The target is a Knr4/Smi1-like domain-containing protein from Thermobifida fusca, possibly just one domain of it. The binding site spans helices, strands and loops, mixing acidic and aromatic side chains.

Target sequence: MGRSDSAPFDPEWFTKELMERGIATPEQITGCTPEEVAEVLAEKKDVSVPQAYVDFLRCAGRSAGSLFQGSDIHYPDCLGINAYAEEFARDDDPGLTTEGRFFFYVHQGYAFYFFEHGKDGVWSYVEGDGEPRKYAATFVEFLSSQLDNATRTARR

Starting minibinder, 91 residues: MPRRPGETAAEYRRRLRAEHRELIAERADESVAEARALGLDDEETKAAAFEFFLDNLPPEERERMGLPSNSVDVDSPEYRYFVQIGRERGL

Structure prediction before any mutation:
């Protein structure tokens, strides 16, 4: 008897966290349409992504307030991330390989976050790393970390 | 740093990366120079000073240098990038 240890994405939880942390008003949380989600996934059809990422796109794929300010994760800016990662790997940093990987988030052109085909984990690569590193065990854990980072302000 | 008119997303990402690398390297070089001026030139002291600098950057300066606008998580990819550039510059 097997158990899934994947955490499903809960839009009520995520929107509550954004609002309670002061990251977003309700009007600033906007999702992708099914057609927009399909367009995002079509950027790399040979790589399956976690269902939690698809559900996130439907909930907050166009905007999540200030959560990802300065980064490319929201539609339509996320279009072209996989192509950029391929150019980066080819031209700038051969330590990154792109086969079997779906790049969903780039911070400021230098930090890449991606899924491996059919797996739940989130991996990261920054220019010069030499090899990717696991960032989070699931996409929901990645979101929790990003929420914590976004609300961690200097209080001292 | 805003995207320029007519700039593609890929061109913008490459420009951001180049500019942030330059700013980080400039600050790392300043940190090395400061340590030398104070006679604190050993590798451990210089590394600790740069990490303290990163941990205490004001939010607007953090954003300008390409870090997240909140406190730096030492396990984050963004922090790792800064540490790598610092090491390239002698920290």
């Amino acid at each position: 008897m097997g158990r899934s240890d994947s955490a499903p994405f809960d839009p009520e939880w995520f929107t509550k966290e954004l609002m309670e942390r002061g990251i977003a008003t309700p009007e600033q949380i906007t999702g992708c349409t099914p057609e927009e989600v399909a367009e995002v996934l079509a950027e790399k059809k040979d790589v399956s992504v976690p269902q939690a990422y698809v559900d996130f796109l439907r909930c907050a794929g166009r905007s999540a307030g200030s959560l990802f300010q300065g980064s490319d994760i929201h539609y339509p800016d996320c279009l072209g991330i996989n192509a950029y990662a391929e150019e980066f790997a080819r031209d700038d940093d051969p330590g990154l390989t792109t086969e079997g990987r779906f790049f969903f988030y780039v911070h400021q052109g230098y930090a890449f976050y991606f899924f491996e085909h059919g797996k739940d984990g989130v991996w990261s690569y920054v220019e010069g790393d030499g090899e990717p590193r696991k960032y989070a065990a699931t996409f929901v854990e990645f979101l929790s970390s990003q929420l914590d980072n976004a609300t961690r302000t200097a209080r001292r | 740093m805003p995207r320029r008119p007519g700039e593609t997303a890929a061109e913008y990402r490459r420009r951001l990366r180049a500019e942030h690398r330059e700013l980080i390297a400039e600050r790392a070089d300043e940190s090395v120079a400061e340590a030398r001026a104070l006679g604190l030139d050993d590798e451990e002291t210089k590394a600790a000073a740069f990490e303290f600098f990163l941990d205490n950057l004001p939010p607007e300066e953090r954003e300008r240098m390409g870090l997240p606008s909140n406190s730096v998580d030492v396990d984050s990819p963004e922090y790792r990038y800064f540490v790598q550039i610092g090491r390239e510059r002698g920290l």

All structures and binding effects here are predicted by computer, not measured in a lab. Each variant is compared with the working design, the best one so far.

## Q84R

Binder Gln84, in helix 4, rests against target Gly128. Q84R is expected to make no real difference. The arginine forms a salt bridge with target Asp129 and hydrogen-bonds to the Glu127 backbone, but sits near the target's positive Arg133, so gains and repulsion may cancel.

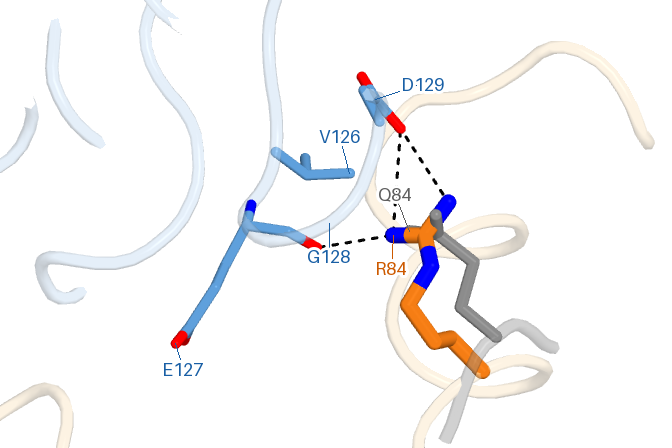
Q84R near target Glu127, Gly128 and Asp129, with the old side chain gray, the new one orange and target residues blue. These views use one predicted model apiece and draw its polar contacts as dashes; a bond that most other predictions lack is treated as absent in the text.

## R17L+N70S

In binder helix 1, Arg17 lies against target Phe88, Gly109 and Tyr110 and pairs with Asp92. Binder loop residue Asn70 touches target Asn149. Together, the swaps are expected to hurt. Leucine keeps the aromatic neighbors but loses Asp92, while serine meets target Arg152. The missing salt bridge is a plausible cause, though neither swap is isolated here.

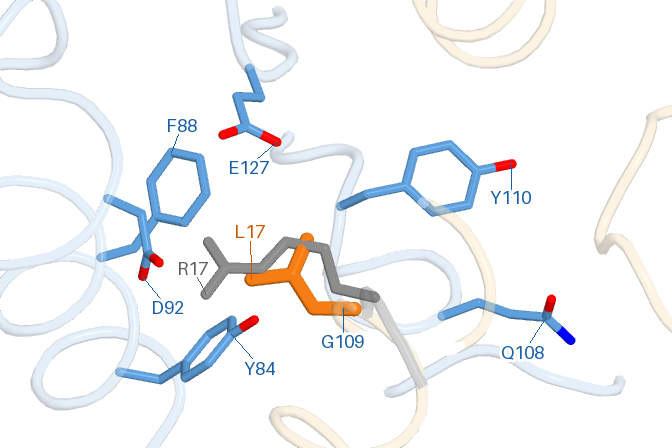
R17L beside target Phe88, Asp92 and Tyr110.

## R13K+R14N+R17E

These helix 1 arginines form salt bridges with target Asp72, Glu87 and Asp92, respectively. Replacing all three is expected to hurt badly. No reliable bound arrangement emerges, probably because so much positive charge is removed opposite an acidic surface.

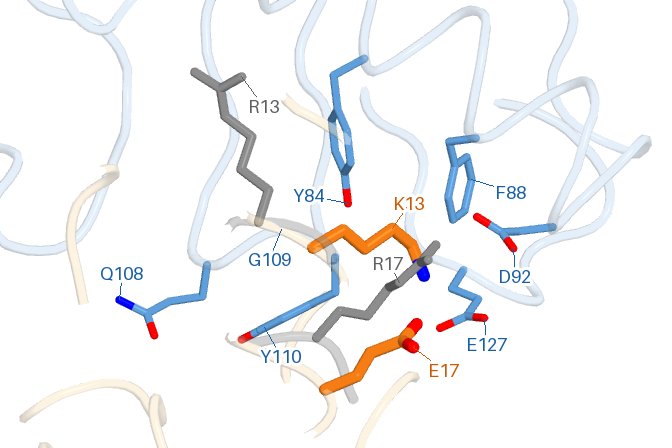
R13K and R17E overlaid on the earlier design's pose, near target Tyr84, Phe88 and Asp92.

## H20S+Y81R

Binder His20 hydrogen-bonds to target Gln108. Binder Tyr81, in helix 4, leans on target Tyr110 and Val126 and hydrogen-bonds to Glu127. This pair is expected to help, and becomes the working design. Serine makes no lasting contact, while arginine keeps the tyrosine's neighbors and forms a salt bridge with Glu127. That charge pairing is an attractive explanation, but the swaps share the credit.

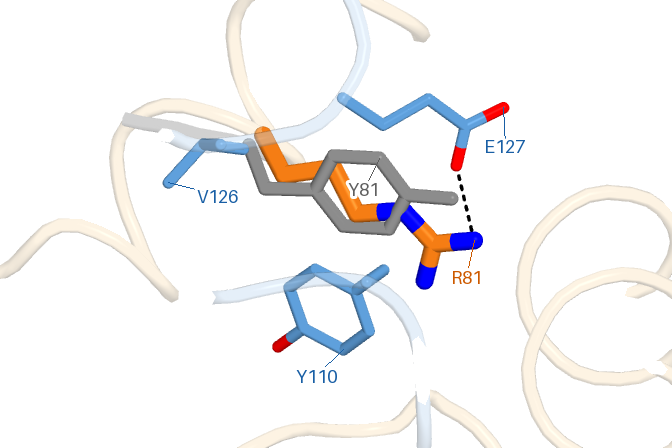
Y81R with target Tyr110, Val126 and Glu127.

## Q84N

Binder Gln84 now only grazes target Glu127 and Gly128. The expected effect of Q84N is neutral, so it is not kept. Asparagine hydrogen-bonds to target Asp129 and the Glu127 backbone. However, the binder shifts and loses backbone bonds to target His107 and Gln108, perhaps offsetting the gain.

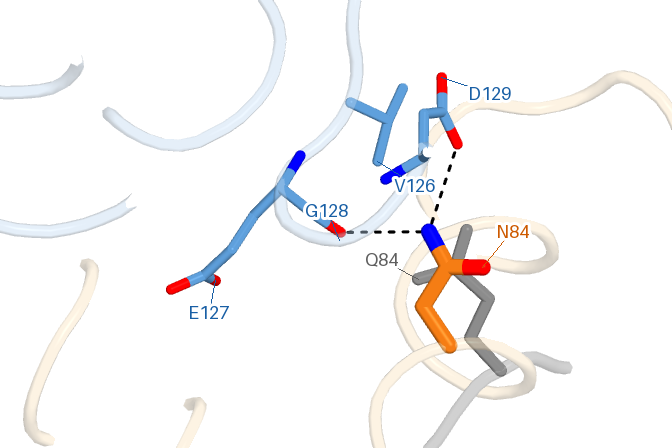
Q84N alongside target Glu127, Gly128 and Asp129.

## A9E+R13H

Binder Ala9 has no consistent partner. Binder Arg13 pairs with target Asp72, hydrogen-bonds to the Asp77 backbone and touches Tyr84 and Gly109. The combination is expected to hurt. Histidine replaces the Asp72 salt bridge with a hydrogen bond, and glutamate brings negative charge close to that same aspartate. Repulsion is a reasonable suspect, though either swap could contribute.

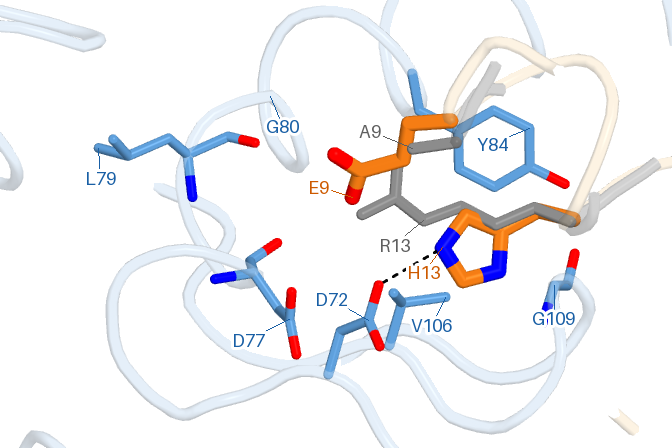
R13H and A9E around target Asp72, Asp77 and Tyr84.

## R13V

Here binder Arg13, with its links to target Asp72 and Asp77, changes alone. Valine is expected to hurt. It still touches target Tyr84 and Gly109 but offers no hydrogen-bonding side chain, suggesting that nonpolar contact is insufficient here.

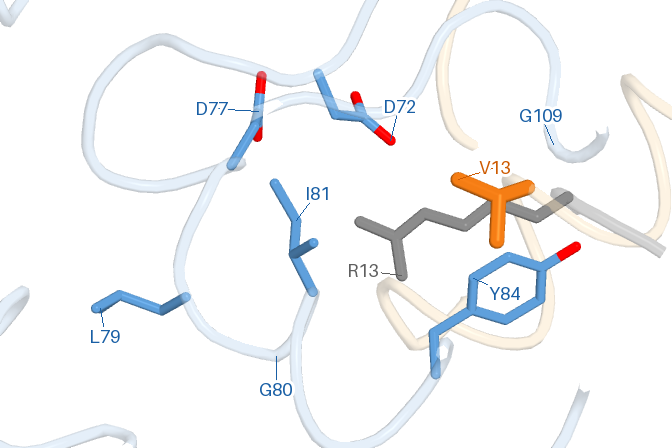
R13V among target Asp72, Asp77, Tyr84 and Gly109.

## R17F

Binder Arg17 now hydrogen-bonds to target Tyr84, pairs with Asp92 and lies against Phe88, Gly109, Tyr110 and Glu127. R17F is expected to hurt severely. The ring fills much the same space, but the salt bridge and Tyr84 bond vanish. Despite its aromatic lining, this spot apparently needs arginine's charged tip.

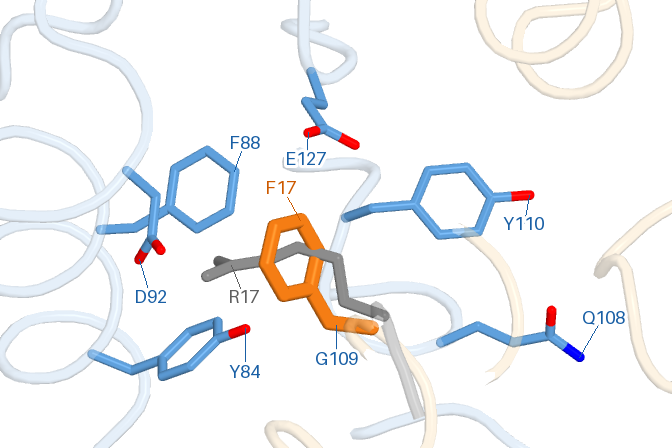
R17F surrounded by target Tyr84, Phe88, Asp92 and Tyr110.

## R17L

This variant changes only binder Arg17, the partner of target Asp92 and Tyr84. Leucine is expected to hurt a great deal. The complex has no dependable predicted geometry, consistent with a hydrophobic side chain being unable to replace those polar bonds.

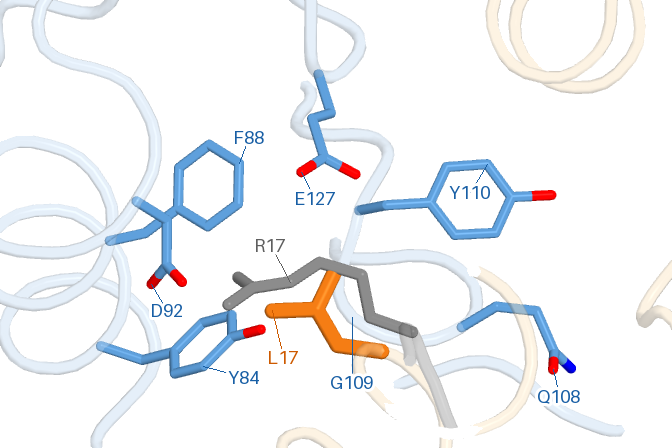
R17L near target Tyr84, Phe88, Asp92 and Tyr110.

## A10K+E63V+P77D

Binder Ala10 brushes target Tyr84 and Glu87, and binder Glu63 bonds through its backbone to target Gln108. Binder Pro77, in helix 4, sits against target Tyr113, Ser124, Val126 and Tyr135. The set is expected to hurt. Lysine pairs with Glu87 and aspartate hydrogen-bonds to Tyr113 and Ser124, but the Gln108 bond and Tyr135 contact disappear. Putting a charge into proline's largely nonpolar surroundings may cost more than the new bonds return.

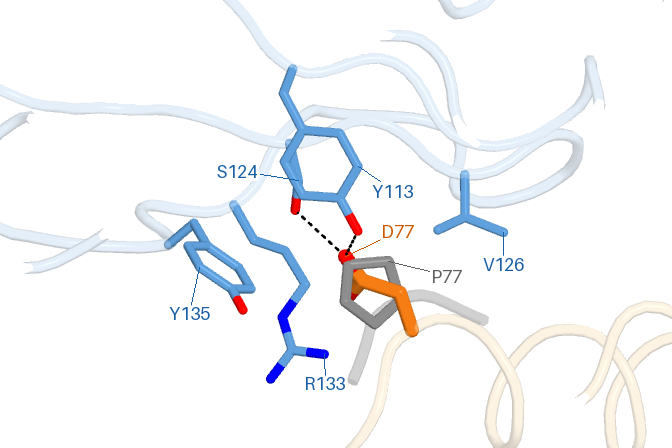
P77D facing target Tyr113, Ser124, Val126 and Tyr135.

## A10S+R13H+Q84N

Binder Ala10 lightly contacts target Tyr84 and Glu87, binder Arg13 pairs with target Asp72, and binder Gln84 skims target Glu127 and Gly128. These swaps are expected to help, and all enter the working design.

Serine hydrogen-bonds to target Glu87, histidine to Asp72, and asparagine to Asp129 and the Glu127 backbone. Histidine also nestles against target Tyr84, Val106 and Gly109. The binder shifts, and its Arg3 forms salt bridges with target Asp72 and Asp77, possibly taking over from Arg13. Since Q84N was neutral alone and R13H accompanied a loss earlier, the benefit may depend on the combination.

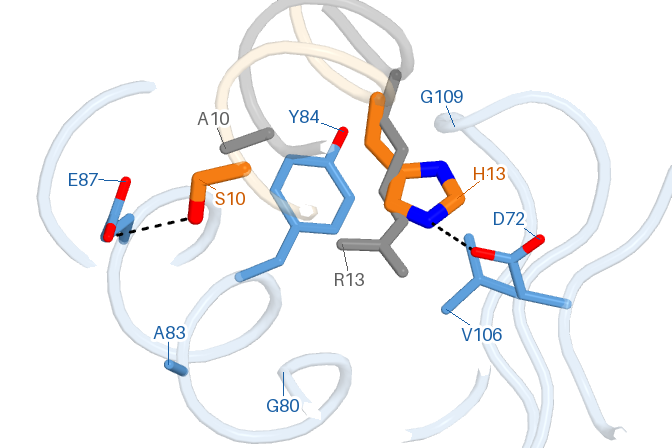
R13H and A10S near target Asp72, Tyr84 and Glu87.

## H13R+A47R+M65L

Binder His13 hydrogen-bonds to target Asp72, binder Ala47 has no stable target contact, and binder Met65 grazes target Gln108. Binding is expected to stay about the same, and the working design stands. Arginine at 13 regains the Asp72 salt bridge as binder Arg3 loses its own, which looks like an even trade. The other swaps add no contacts.

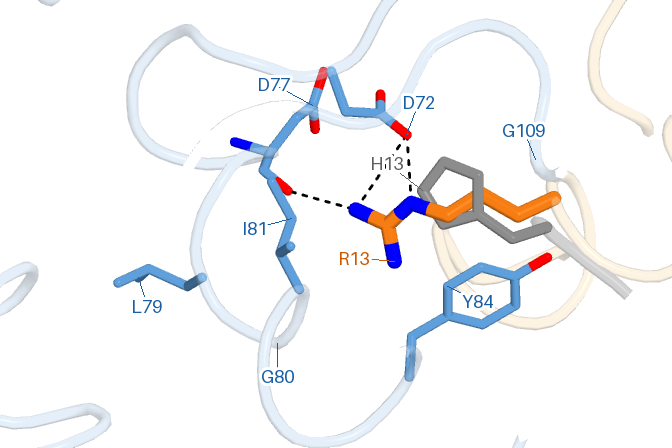
H13R beside target Asp72, Asp77 and Tyr84.

## A9K+R14M

Binder Ala9 now touches target Gly80, and binder Arg14 pairs with target Glu87. This variant is expected to hurt considerably. Methionine gives up the salt bridge. Lysine engages target Asp72 and Asp77, but binder Arg3 loses both, so the added charge seems only to displace an existing partner. Either effect could drive the loss.

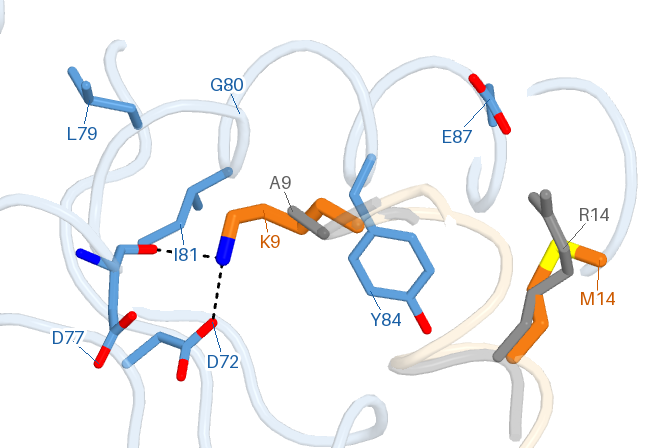
A9K and R14M with target Asp72, Asp77 and Glu87.

## R3Y+E78R

Binder Arg3 reaches from a loop to target Asp72 and Asp77, while binder Glu78, in helix 4, hydrogen-bonds to target His107. Changing both is expected to hurt. Tyrosine makes only glancing contact with Asp72, and arginine with target Tyr110. Losing the polar bonds at either site could account for this.

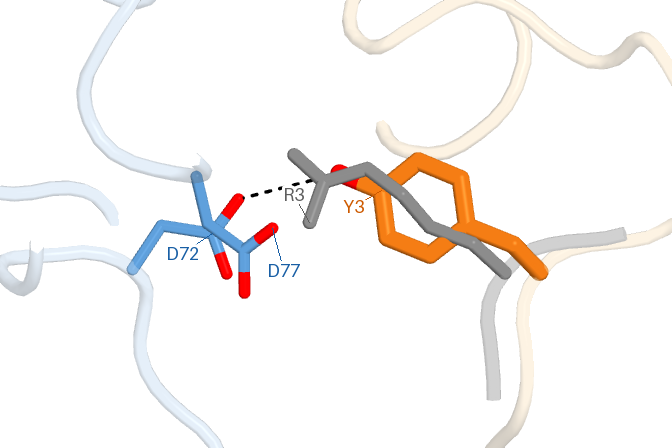
R3Y next to target Asp72 and Asp77.

## M65H

Binder Met65, in helix 3, is in marginal contact with target Gln108. M65H is expected to help and is kept. Histidine's contact is just as faint, and binder Pro77 newly touches target His107, as it also did in a neutral variant. The contacts do not explain the gain.

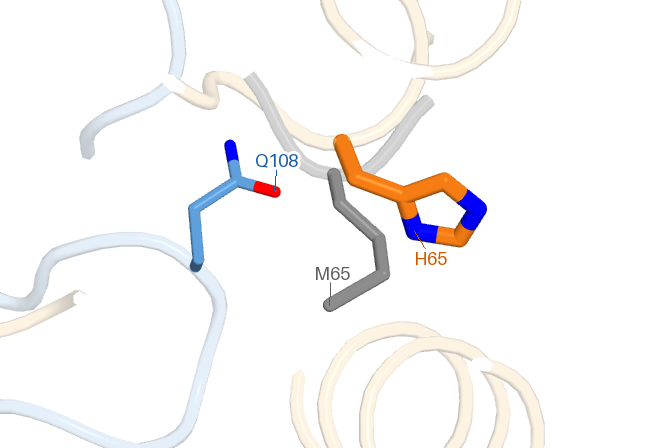
M65H near target Gln108.

## What the target wants

The best design carries A10S+R13H+H20S+M65H+Y81R+Q84N and is predicted to bind far better than the start, with a confidently modelled interface.

Final sequence: MPRRPGETASEYHRRLRAESRELIAERADESVAEARALGLDDEETKAAAFEFFLDNLPPEERERHGLPSNSVDVDSPEYRRFVNIGRERGL

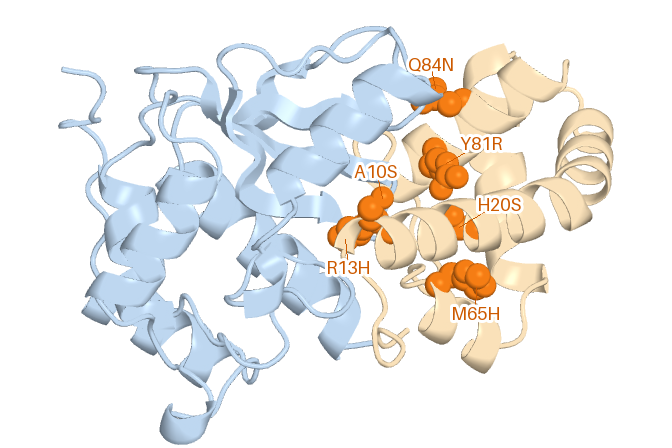
The final complex, with the target pale blue, the binder pale orange and side chains that differ from the start as orange spheres.

The predictions favor a binder that meets the target's acids with well-placed arginines. The clearest case is binder Arg17, whose long side chain lies among target Phe88 and Tyr110 while pairing with Asp92 and Glu127. Binder Arg14 serves target Glu87, Asp91 and Asp92, and binder Arg3 serves target Asp72 and Asp77, though both were changed only alongside other swaps. Binder position 13 suits histidine or arginine, each able to bond to target Asp72, and binder Ser10 adds a hydrogen bond to target Glu87.

On binder helix 4, the favored arrangement has Arg81 opposite target Glu127, Arg80 and Asn84 opposite target Asp129, and Pro77 and Glu78 beside target His107. Histidine is preferred at binder position 65 for unclear reasons.

The predictions argue against hydrophobic replacements at binder positions 13 and 17 and, more tentatively, against removing the charge at 3 or 14 or adding one at 9 or 77. Extra positive charge is not automatically useful, especially where the target's acid already has a partner.